The target is Immunity protein 48 from Eubacteriales, possibly a single domain of it.

Target sequence: MEVSEYFQAANYISDEIFRASKTDTSKMNEQEKQIMGAFCFGALNGYSLENRISTVQIQSAMIAILVQKLQYDPSVAAQFFDFLVKCAEKDYHPTMNVIIHRGVEGYYQLEDSNKLRENISYIHKMVKKYNK

Starting binder sequence: SERRRGESDDELEERRKRRVDEAAEYRKAVVKVFALIQRLVAEGKLSAEELLAVLEREFAKLKKRFGKKYGEFVEKNYEAIKEYIEANA

This is the structural model for those sequences.
């Protein structure tokens, strides 16, 4: 797949996710940014099931989302990406694993903004419930 | 992953989850190799030829472990990291 094609796809996917959340990314706290980053990572994994992109391409796209859309410093974005890769393993971080897998389903919900919004809203409520 | 005939929403979600989980070990292994290459490039002590030799050795291990199921992905990641070396070493 051409470099421009997967970056365009990743931009489209992330933009639809942020639009569905109806939250200004500049106003998100750190927890909200981590949730949205994990969700986008899940959606890129869903995209990779259909489009045969490399892991290096997923990494590049994910770092771009974190830096350009979620205002992470590049070195922090790289560290968070490494953490997300580990979280894809079920037992490493169960809550983040759930978020990542909901992001996979989010990829298949891009054309149904109500369903995508409900999915994202559930995740934020779930994480707040577990944080005291 | 397109829905199979008669598959419920829950069954489709579980199948997608399983496919992502199956790929997770492969992705983790590739990220580790790429991180190693990035660190070696930043240290500036190895030539492009030496970095490519490191890449070849690490990807021989990945091909042995994953090549039967993920052969196309192994090749694409090899080429992507090779391009990184050529651009940055």
């Amino acid at each position: 797949m051409e470099v421009s094609e997967y970056f365009q796809a990743a931009n489209y996917i992330s933009d639809e996710i942020f639009r569905a959340s109806k939250t200004d990314t500049s106003k998100m706290n750190e927890q909200e940014k981590q949730i949205m980053g994990a969700f986008c990572f899940g959606a890129l994994n869903g995209y990779s099931l259909e489009n045969r992109i490399s892991t290096v391409q997923i990494q590049s796209a994910m770092i771009a989302i974190l830096v350009q859309k979620l205002q992470y410093d590049p070195s922090v974005a790289a560290q968070f990406f490494d953490f997300l890769v580990k979280c894809a393993e079920k037992d490493y971080h169960p809550t983040m694993n759930v978020i990542i897998h909901r992001g996979v389903e989010g990829y298949y919900q891009l054309e149904d903004s109500n369903k995508l919004r409900e999915n994202i809203s559930y995740i934020h409520k779930m994480v707040k419930k577990y944080n005291k | 992953s397109e829905r199979r005939r008669g598959e419920s929403d829950d069954e489709l979600e579980e199948r997608r989850k399983r496919r992502v989980d199956e790929a997770a070990e492969y992705r983790k292994a590739v990220v580790k190799v790429f991180a190693l290459i990035q660190r070696l490039v930043a240290e500036g002590k190895l030539s492009a030829e030496e970095l490519l030799a490191v890449l070849e050795r690490e990807f021989a291990k990945l091909k042995k472990r994953f090549g039967k199921k993920y052969g196309e992905f192994v090749e694409k990641n090899y080429e992507a990291i090779k391009e990184y070396i050529e651009a940055n070493a």

Every structure and every effect on binding described here is computed, not measured in an experiment.

Trial 1, R16A+V30L, is computed to be strongly unfavorable. In the starting binder's first helix, R16 forms a salt bridge with the target's E105 and lies against its Y108, while V30 rests on its T55. Alanine has neither the charge nor the reach of arginine, and leucine needs more room than valine. The variant cannot be placed reliably, and either mutation could be responsible.

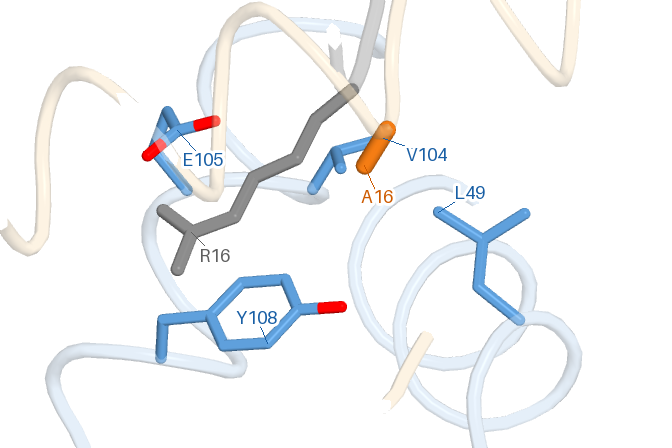
R16A overlaid on the earlier pose near target L49, V104, E105 and Y108, with the old side chain gray, the new one orange and target residues blue. In every panel, a dashed line is a polar contact in that particular model; a bond that most other predictions lack is treated as absent in the text.

Trial 2, R16V+R19I, comes out far behind in the prediction. The binder's R16 reaches target E105 and Y108, and its R19 leans on target L49. Both become shorter, branched and uncharged, which may suit this partly polar surface poorly, although there is no trustworthy pose to confirm it.

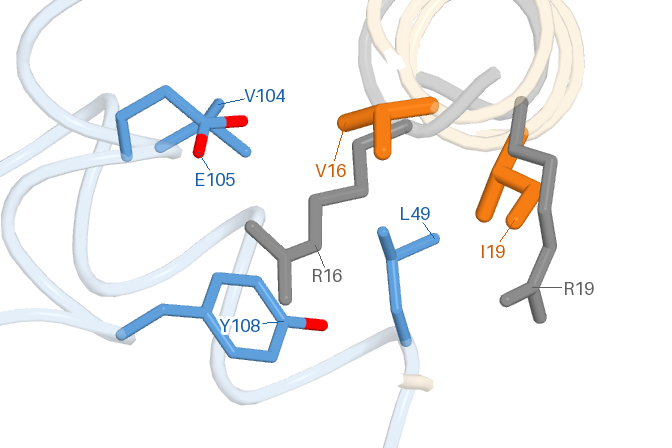
R16V+R19I overlaid on the earlier pose, with target L49, V104, E105 and Y108.

In trial 3, K28N+Q38L is computed to be very unfavorable. Binder K28 lies across target V85 and E89 and pairs its charge with the latter, whereas binder Q38 only grazes target Q59. Asparagine cannot keep the salt bridge, but the pose is uncertain and the mutation at 38 may matter too.

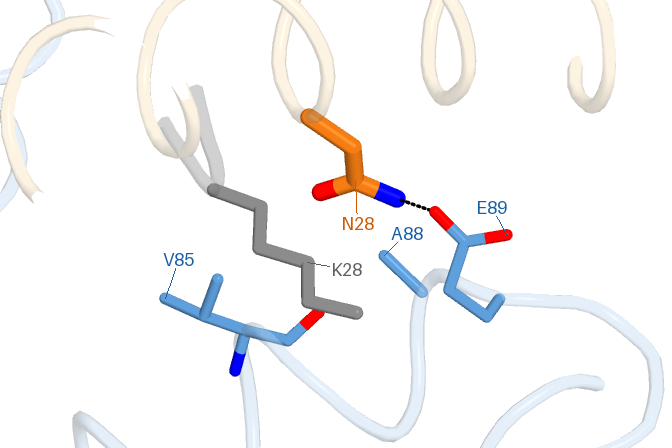
K28N beside target V85, A88 and E89.

Trial 4, R16H, comes out about level in the prediction. Histidine trades the salt bridge with target E105 for a hydrogen bond and rests against both E105 and Y108. Elsewhere, binder R19 gains a salt bridge with target E50, and binder V20 loses touch with target H101. Position 16 apparently can do without arginine when its replacement engages the same partners. The starting design remains the running best.

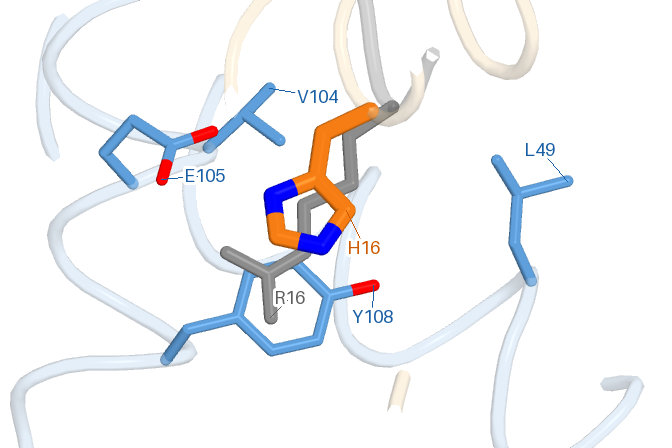
R16H among target L49, V104, E105 and Y108.

With R27K+F34V, trial 5 falls far behind in the prediction. Binder R27 hydrogen-bonds to target N45 and S48 and touches T55, while binder F34 covers target V56 and Q59. Lysine keeps the charge without arginine's broad hydrogen-bonding head, and valine offers much less surface than a ring. With no dependable pose, neither explanation can be singled out.

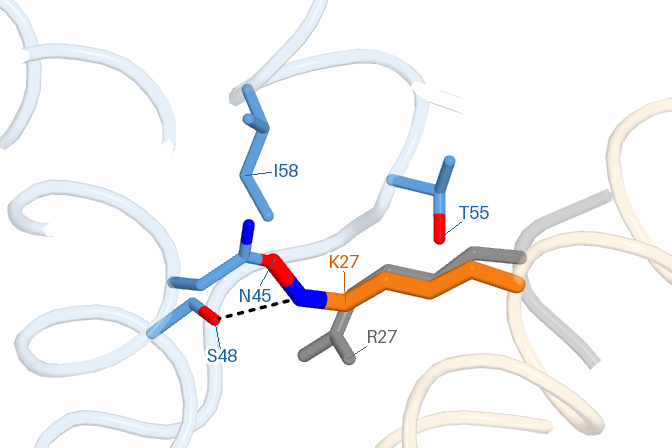
R27K near target N45, S48, T55 and I58.

Trial 6, V20L+K28H, is computed to be highly unfavorable. Binder V20 sits among target N45, L49, H101 and V104. Leucine keeps it hydrophobic but changes its shape, while a mostly neutral histidine at 28 would be a poor salt-bridge partner for target E89. The placement is unreliable, so this says little about leucine alone.

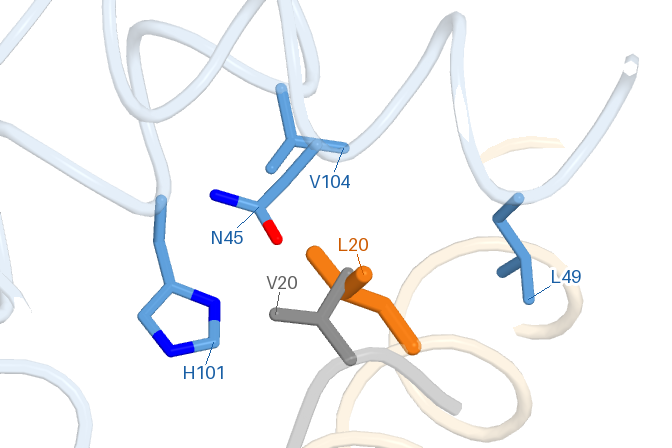
V20L among target N45, L49, H101 and V104.

For trial 7, Y26T, the prediction is far behind the running best. Binder Y26 only brushes target T55, yet the variant has no clear pose. The contacts do not explain this. The ring might support the binder's own fold, or threonine might weaken the first helix.

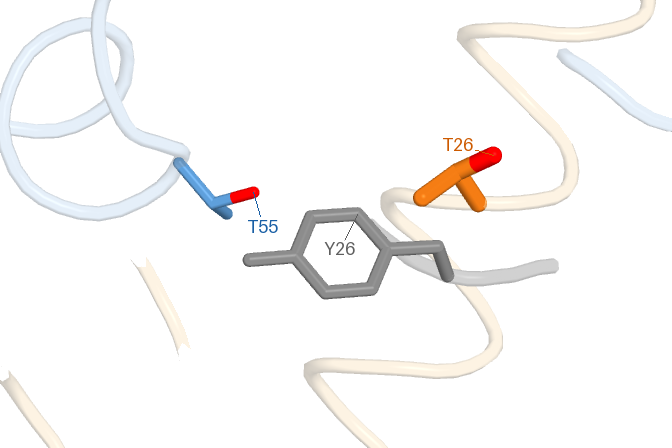
Y26T beside target T55.

Trial 8, F73M+N77L, is computed to be sharply unfavorable. In the binder's second helix, F73 lies against target R52, and N77 touches target S54 and hydrogen-bonds to the backbone of T55 and V56. Leucine cannot make those bonds, and methionine lacks the flat ring. Either loss could contribute, though the variant's position is unresolved.

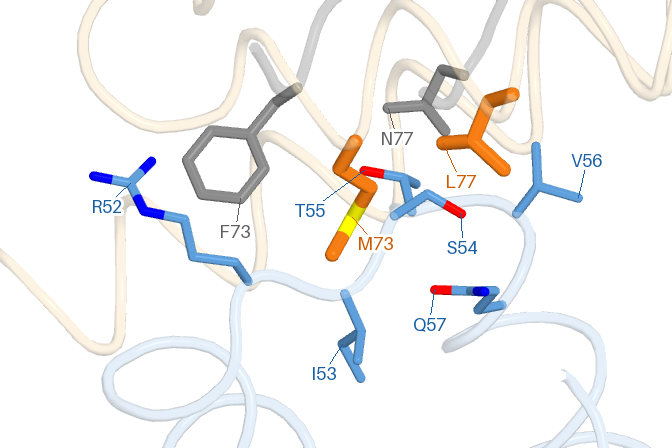
F73M+N77L overlaid on the earlier pose, with target R52 through Q57.

In trial 9, Q38N comes out far behind in the prediction. Binder Q38 has only a glancing contact with target Q59, and asparagine keeps the amide on a shorter arm. Asparagine is less comfortable in helices, but the contacts do not account for so large a drop or for the lack of a reliable pose.

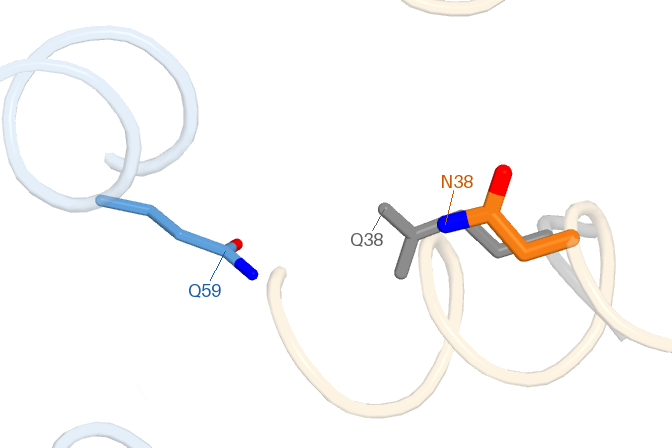
Q38N beside target Q59.

Trial 10, R16Q+R19W, is computed to be strongly unfavorable. Glutamine removes the charge facing target E105, and tryptophan puts a bulky ring where binder R19 lies along target L49. The pose is doubtful. Since histidine is tolerated at 16, loss of that salt bridge alone seems an incomplete explanation.

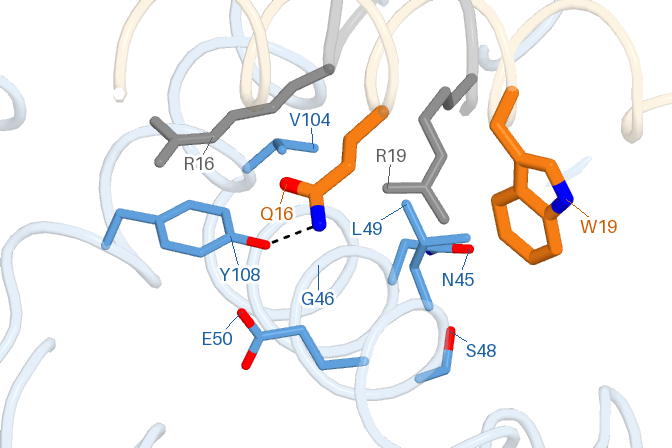
R16Q+R19W with target N45, G46, S48, L49, E50, V104 and Y108.

Trial 11 brings V30W+F73L and comes out behind in the prediction. Binder W30 still meets target T55, and L73 still meets target R52, but binder I81 loses its contact with target V56. The much larger tryptophan gains no new partner, and the two size changes together may disturb how the helices sit.

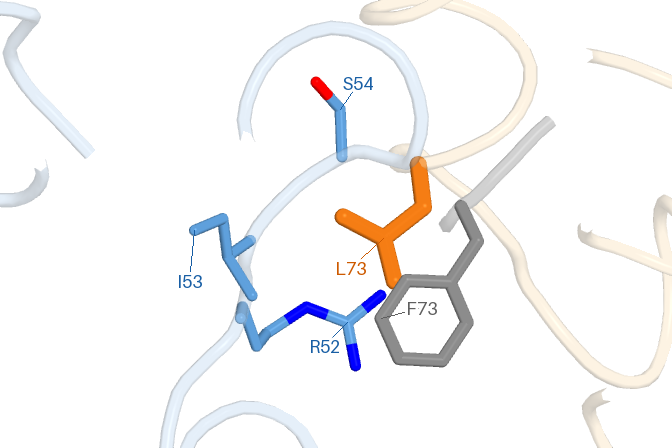
F73L near target R52, I53 and S54.

In trial 12, N77Y+I81A is computed to be very unfavorable. Tyrosine replaces the compact binder amide that bonds to the backbone of target T55 and V56, and alanine shortens a side chain resting on V56. Both could loosen the second helix's hold, although no credible pose emerges.

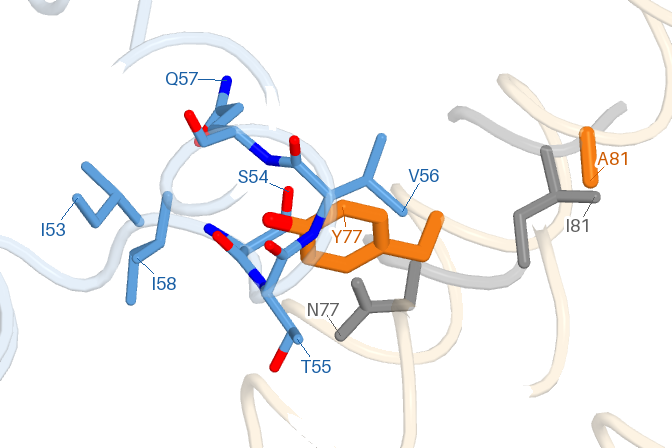
N77Y+I81A overlaid on the earlier pose, with target I53 through I58.

Trial 13, E25R+N77Y, trails the running best in the prediction. Arginine removes the negative charge that binder E25 holds near target E89, which should ease repulsion, but tyrosine again displaces the backbone-binding asparagine. The pose is uncertain. N77Y is the shared suspect in this trial and the previous one, though neither isolates it.

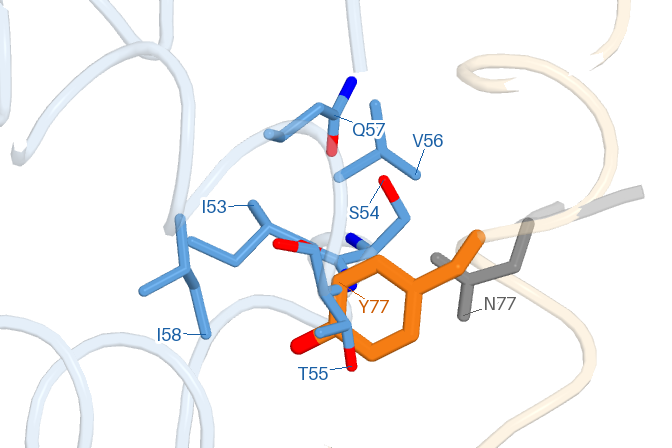
N77Y overlaid on the earlier pose, with target I53 through I58.

Trial 14, V20F, is computed to be strongly favorable. The binder's new ring keeps valine's contacts with target N45, H101 and V104, gives up L49, and reaches A88 and I100. It probably fills a largely hydrophobic pocket that valine only partly occupies. Binder R19 also gains a salt bridge with target E50, while binder R27 loses its contacts with target N45, S48 and T55, which therefore appear dispensable in this variant. V20F is carried forward in the new running best.

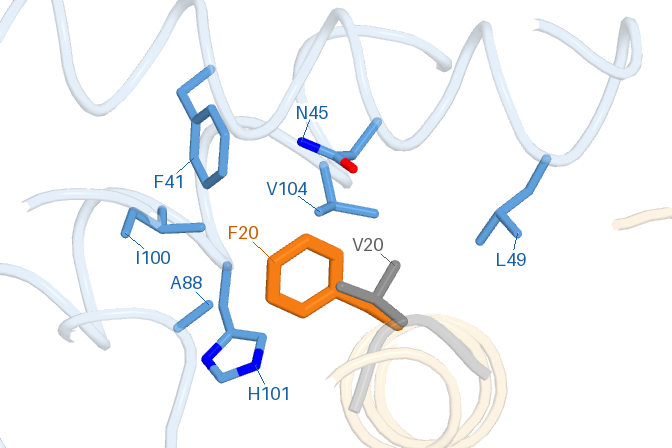
V20F among target F41, N45, L49, A88, I100, H101 and V104.

With E13N+K76S, trial 15 comes out behind in the prediction. Asparagine at binder position 13 stays against target E105 without the like charge, but binder R16 loses its salt bridge to that residue. Serine at 76 gives up lysine's hydrogen bond to the backbone of target R52 and only skims R52 and S54. Binder F73 also loses contact with target I53. These losses seem to outweigh any relief from repulsion.

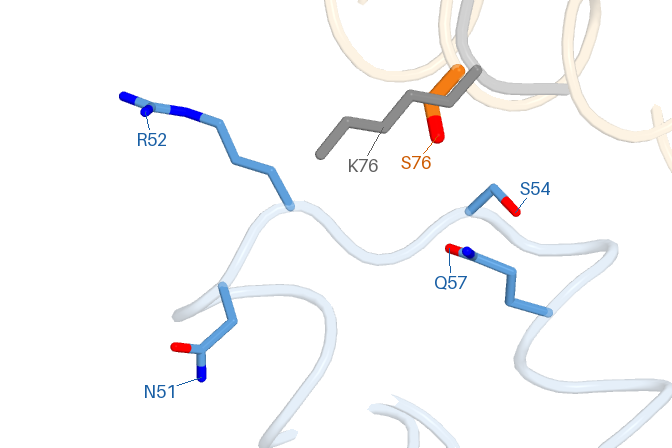
K76S near target N51, R52, S54 and Q57.

Trial 16, F34A+E72S, is computed to be unfavorable. Alanine scarcely reaches target V56 and Q59, which binder F34 covers. Serine at 72 hydrogen-bonds to target R52, but loses glutamate's salt bridge and close fit against it. Reduced burial and weaker charge pairing are both plausible costs.

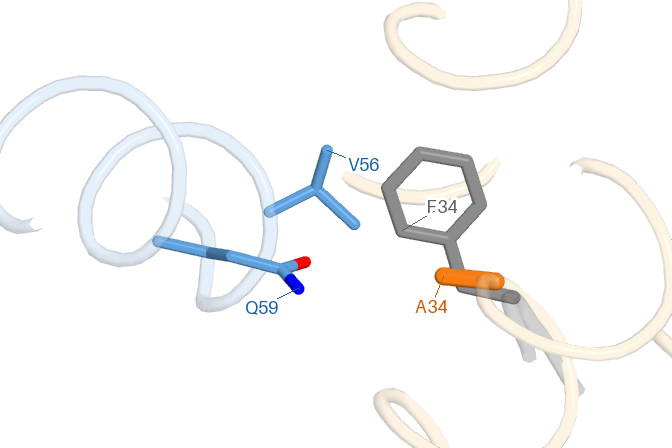
F34A facing target V56 and Q59.

In trial 17, D21S+N77H lands far behind in the prediction. Binder D21 hydrogen-bonds to target H101, whereas serine finds no lasting partner. The pose shifts, and binder H77 ends up against target L49, away from asparagine's contacts with S54, T55 and V56. Binder K28 also stops resting on target E89. The two original polar side chains may together help fix the binder's position.

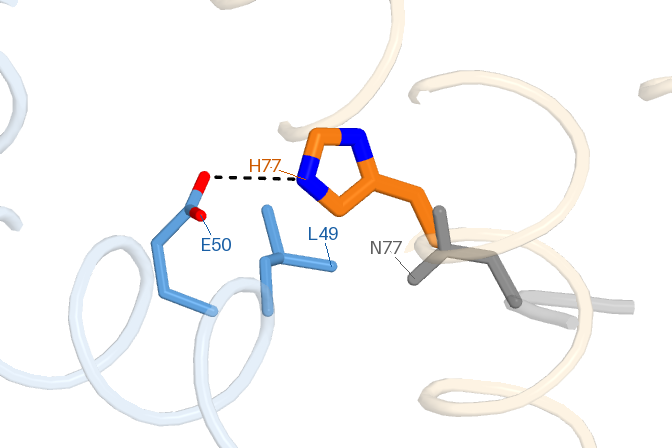
N77H near target L49 and E50, with the old binder overlaid on the new pose.

Trial 18, A80L, is computed to be roughly neutral. Leucine keeps the contact with target V56 and adds Q57, while binder K76 and N77 gain interactions with target S54. In exchange, binder E72 no longer lies against target R52, and K76 loses its bond to that residue's backbone. The gains and losses appear to cancel, and the mutation is not kept.

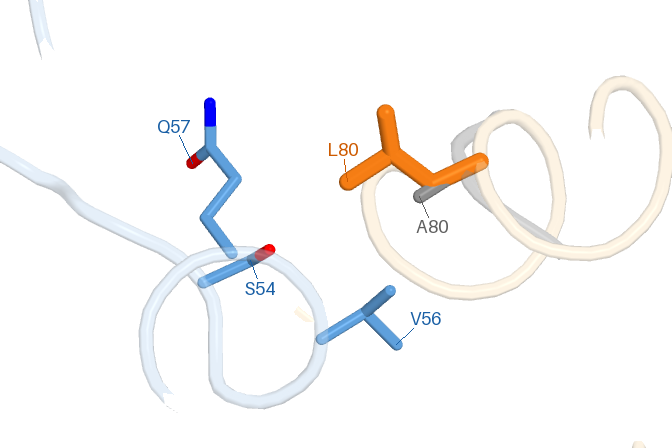
A80L near target S54, V56 and Q57.

Trial 19, R16H+E25K, comes out ahead in the prediction. Binder H16 again hydrogen-bonds to target E105 and lies against E105 and Y108. K25 has no steady target contact, but it removes the negative charge near target E89. Binder F73 gains contact with target L49, while K28 fits less closely against E89 but keeps its salt bridge. R16H alone is neutral in the starting design, which suggests that relieving repulsion helps, though E25K is never tested alone. Both mutations are carried forward.

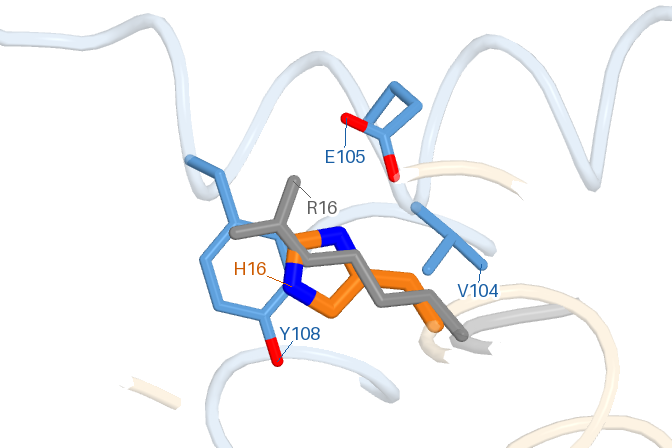
R16H beside target V104, E105 and Y108.

The overall best design carries R16H+V20F+E25K. It comes out far ahead of the start in the prediction, with a confidently modelled interface.

Final binder sequence: SERRRGESDDELEERHKRRFDEAAKYRKAVVKVFALIQRLVAEGKLSAEELLAVLEREFAKLKKRFGKKYGEFVEKNYEAIKEYIEANA

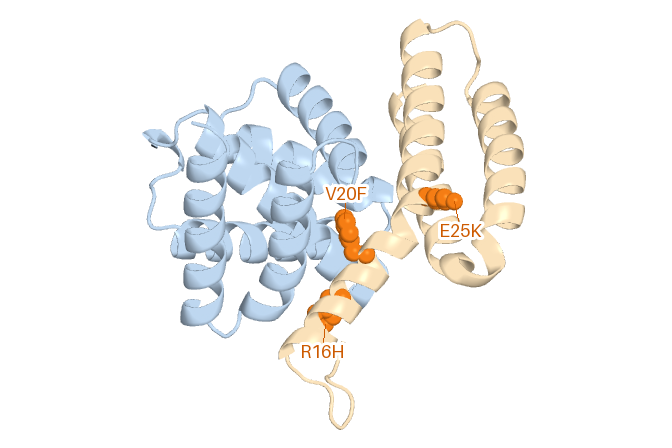
The final complex, with the target pale blue, the binder pale orange and the side chains that differ from the start as orange spheres.

Above all, the predictions favor a large aromatic side chain at binder position 20, where phenylalanine reaches the pocket formed by target N45, A88, I100, H101 and V104. Around it, they favor arginine or histidine at 16 for target E105 and Y108, arginine at 19 for L49 and E50, and aspartate at 21 for H101. Facing target E89, the preferred arrangement is lysine at 28 with no acidic neighbor at 25.

Along the target's stretch from R52 to Q59, the predictions favor asparagine at binder position 77 to bond with the backbone of T55 and V56. Binder E72, F73 and K76 surround target R52, while V30, F34 and I81 give hydrophobic cover to T55 and V56. Most of these preferences come from paired mutations, so their individual weight is uncertain.

The predictions argue against replacing N77 with a ring or a hydrophobic side chain, shrinking F34, or stripping the polar contacts to target R52 and E89. Extra bulk at 80 brings no computed gain. A faint contact is also no guarantee that a residue is free to change: Y26T and Q38N are each computed to be very unfavorable alone, and in the final model binder Y26 hydrogen-bonds to target T55.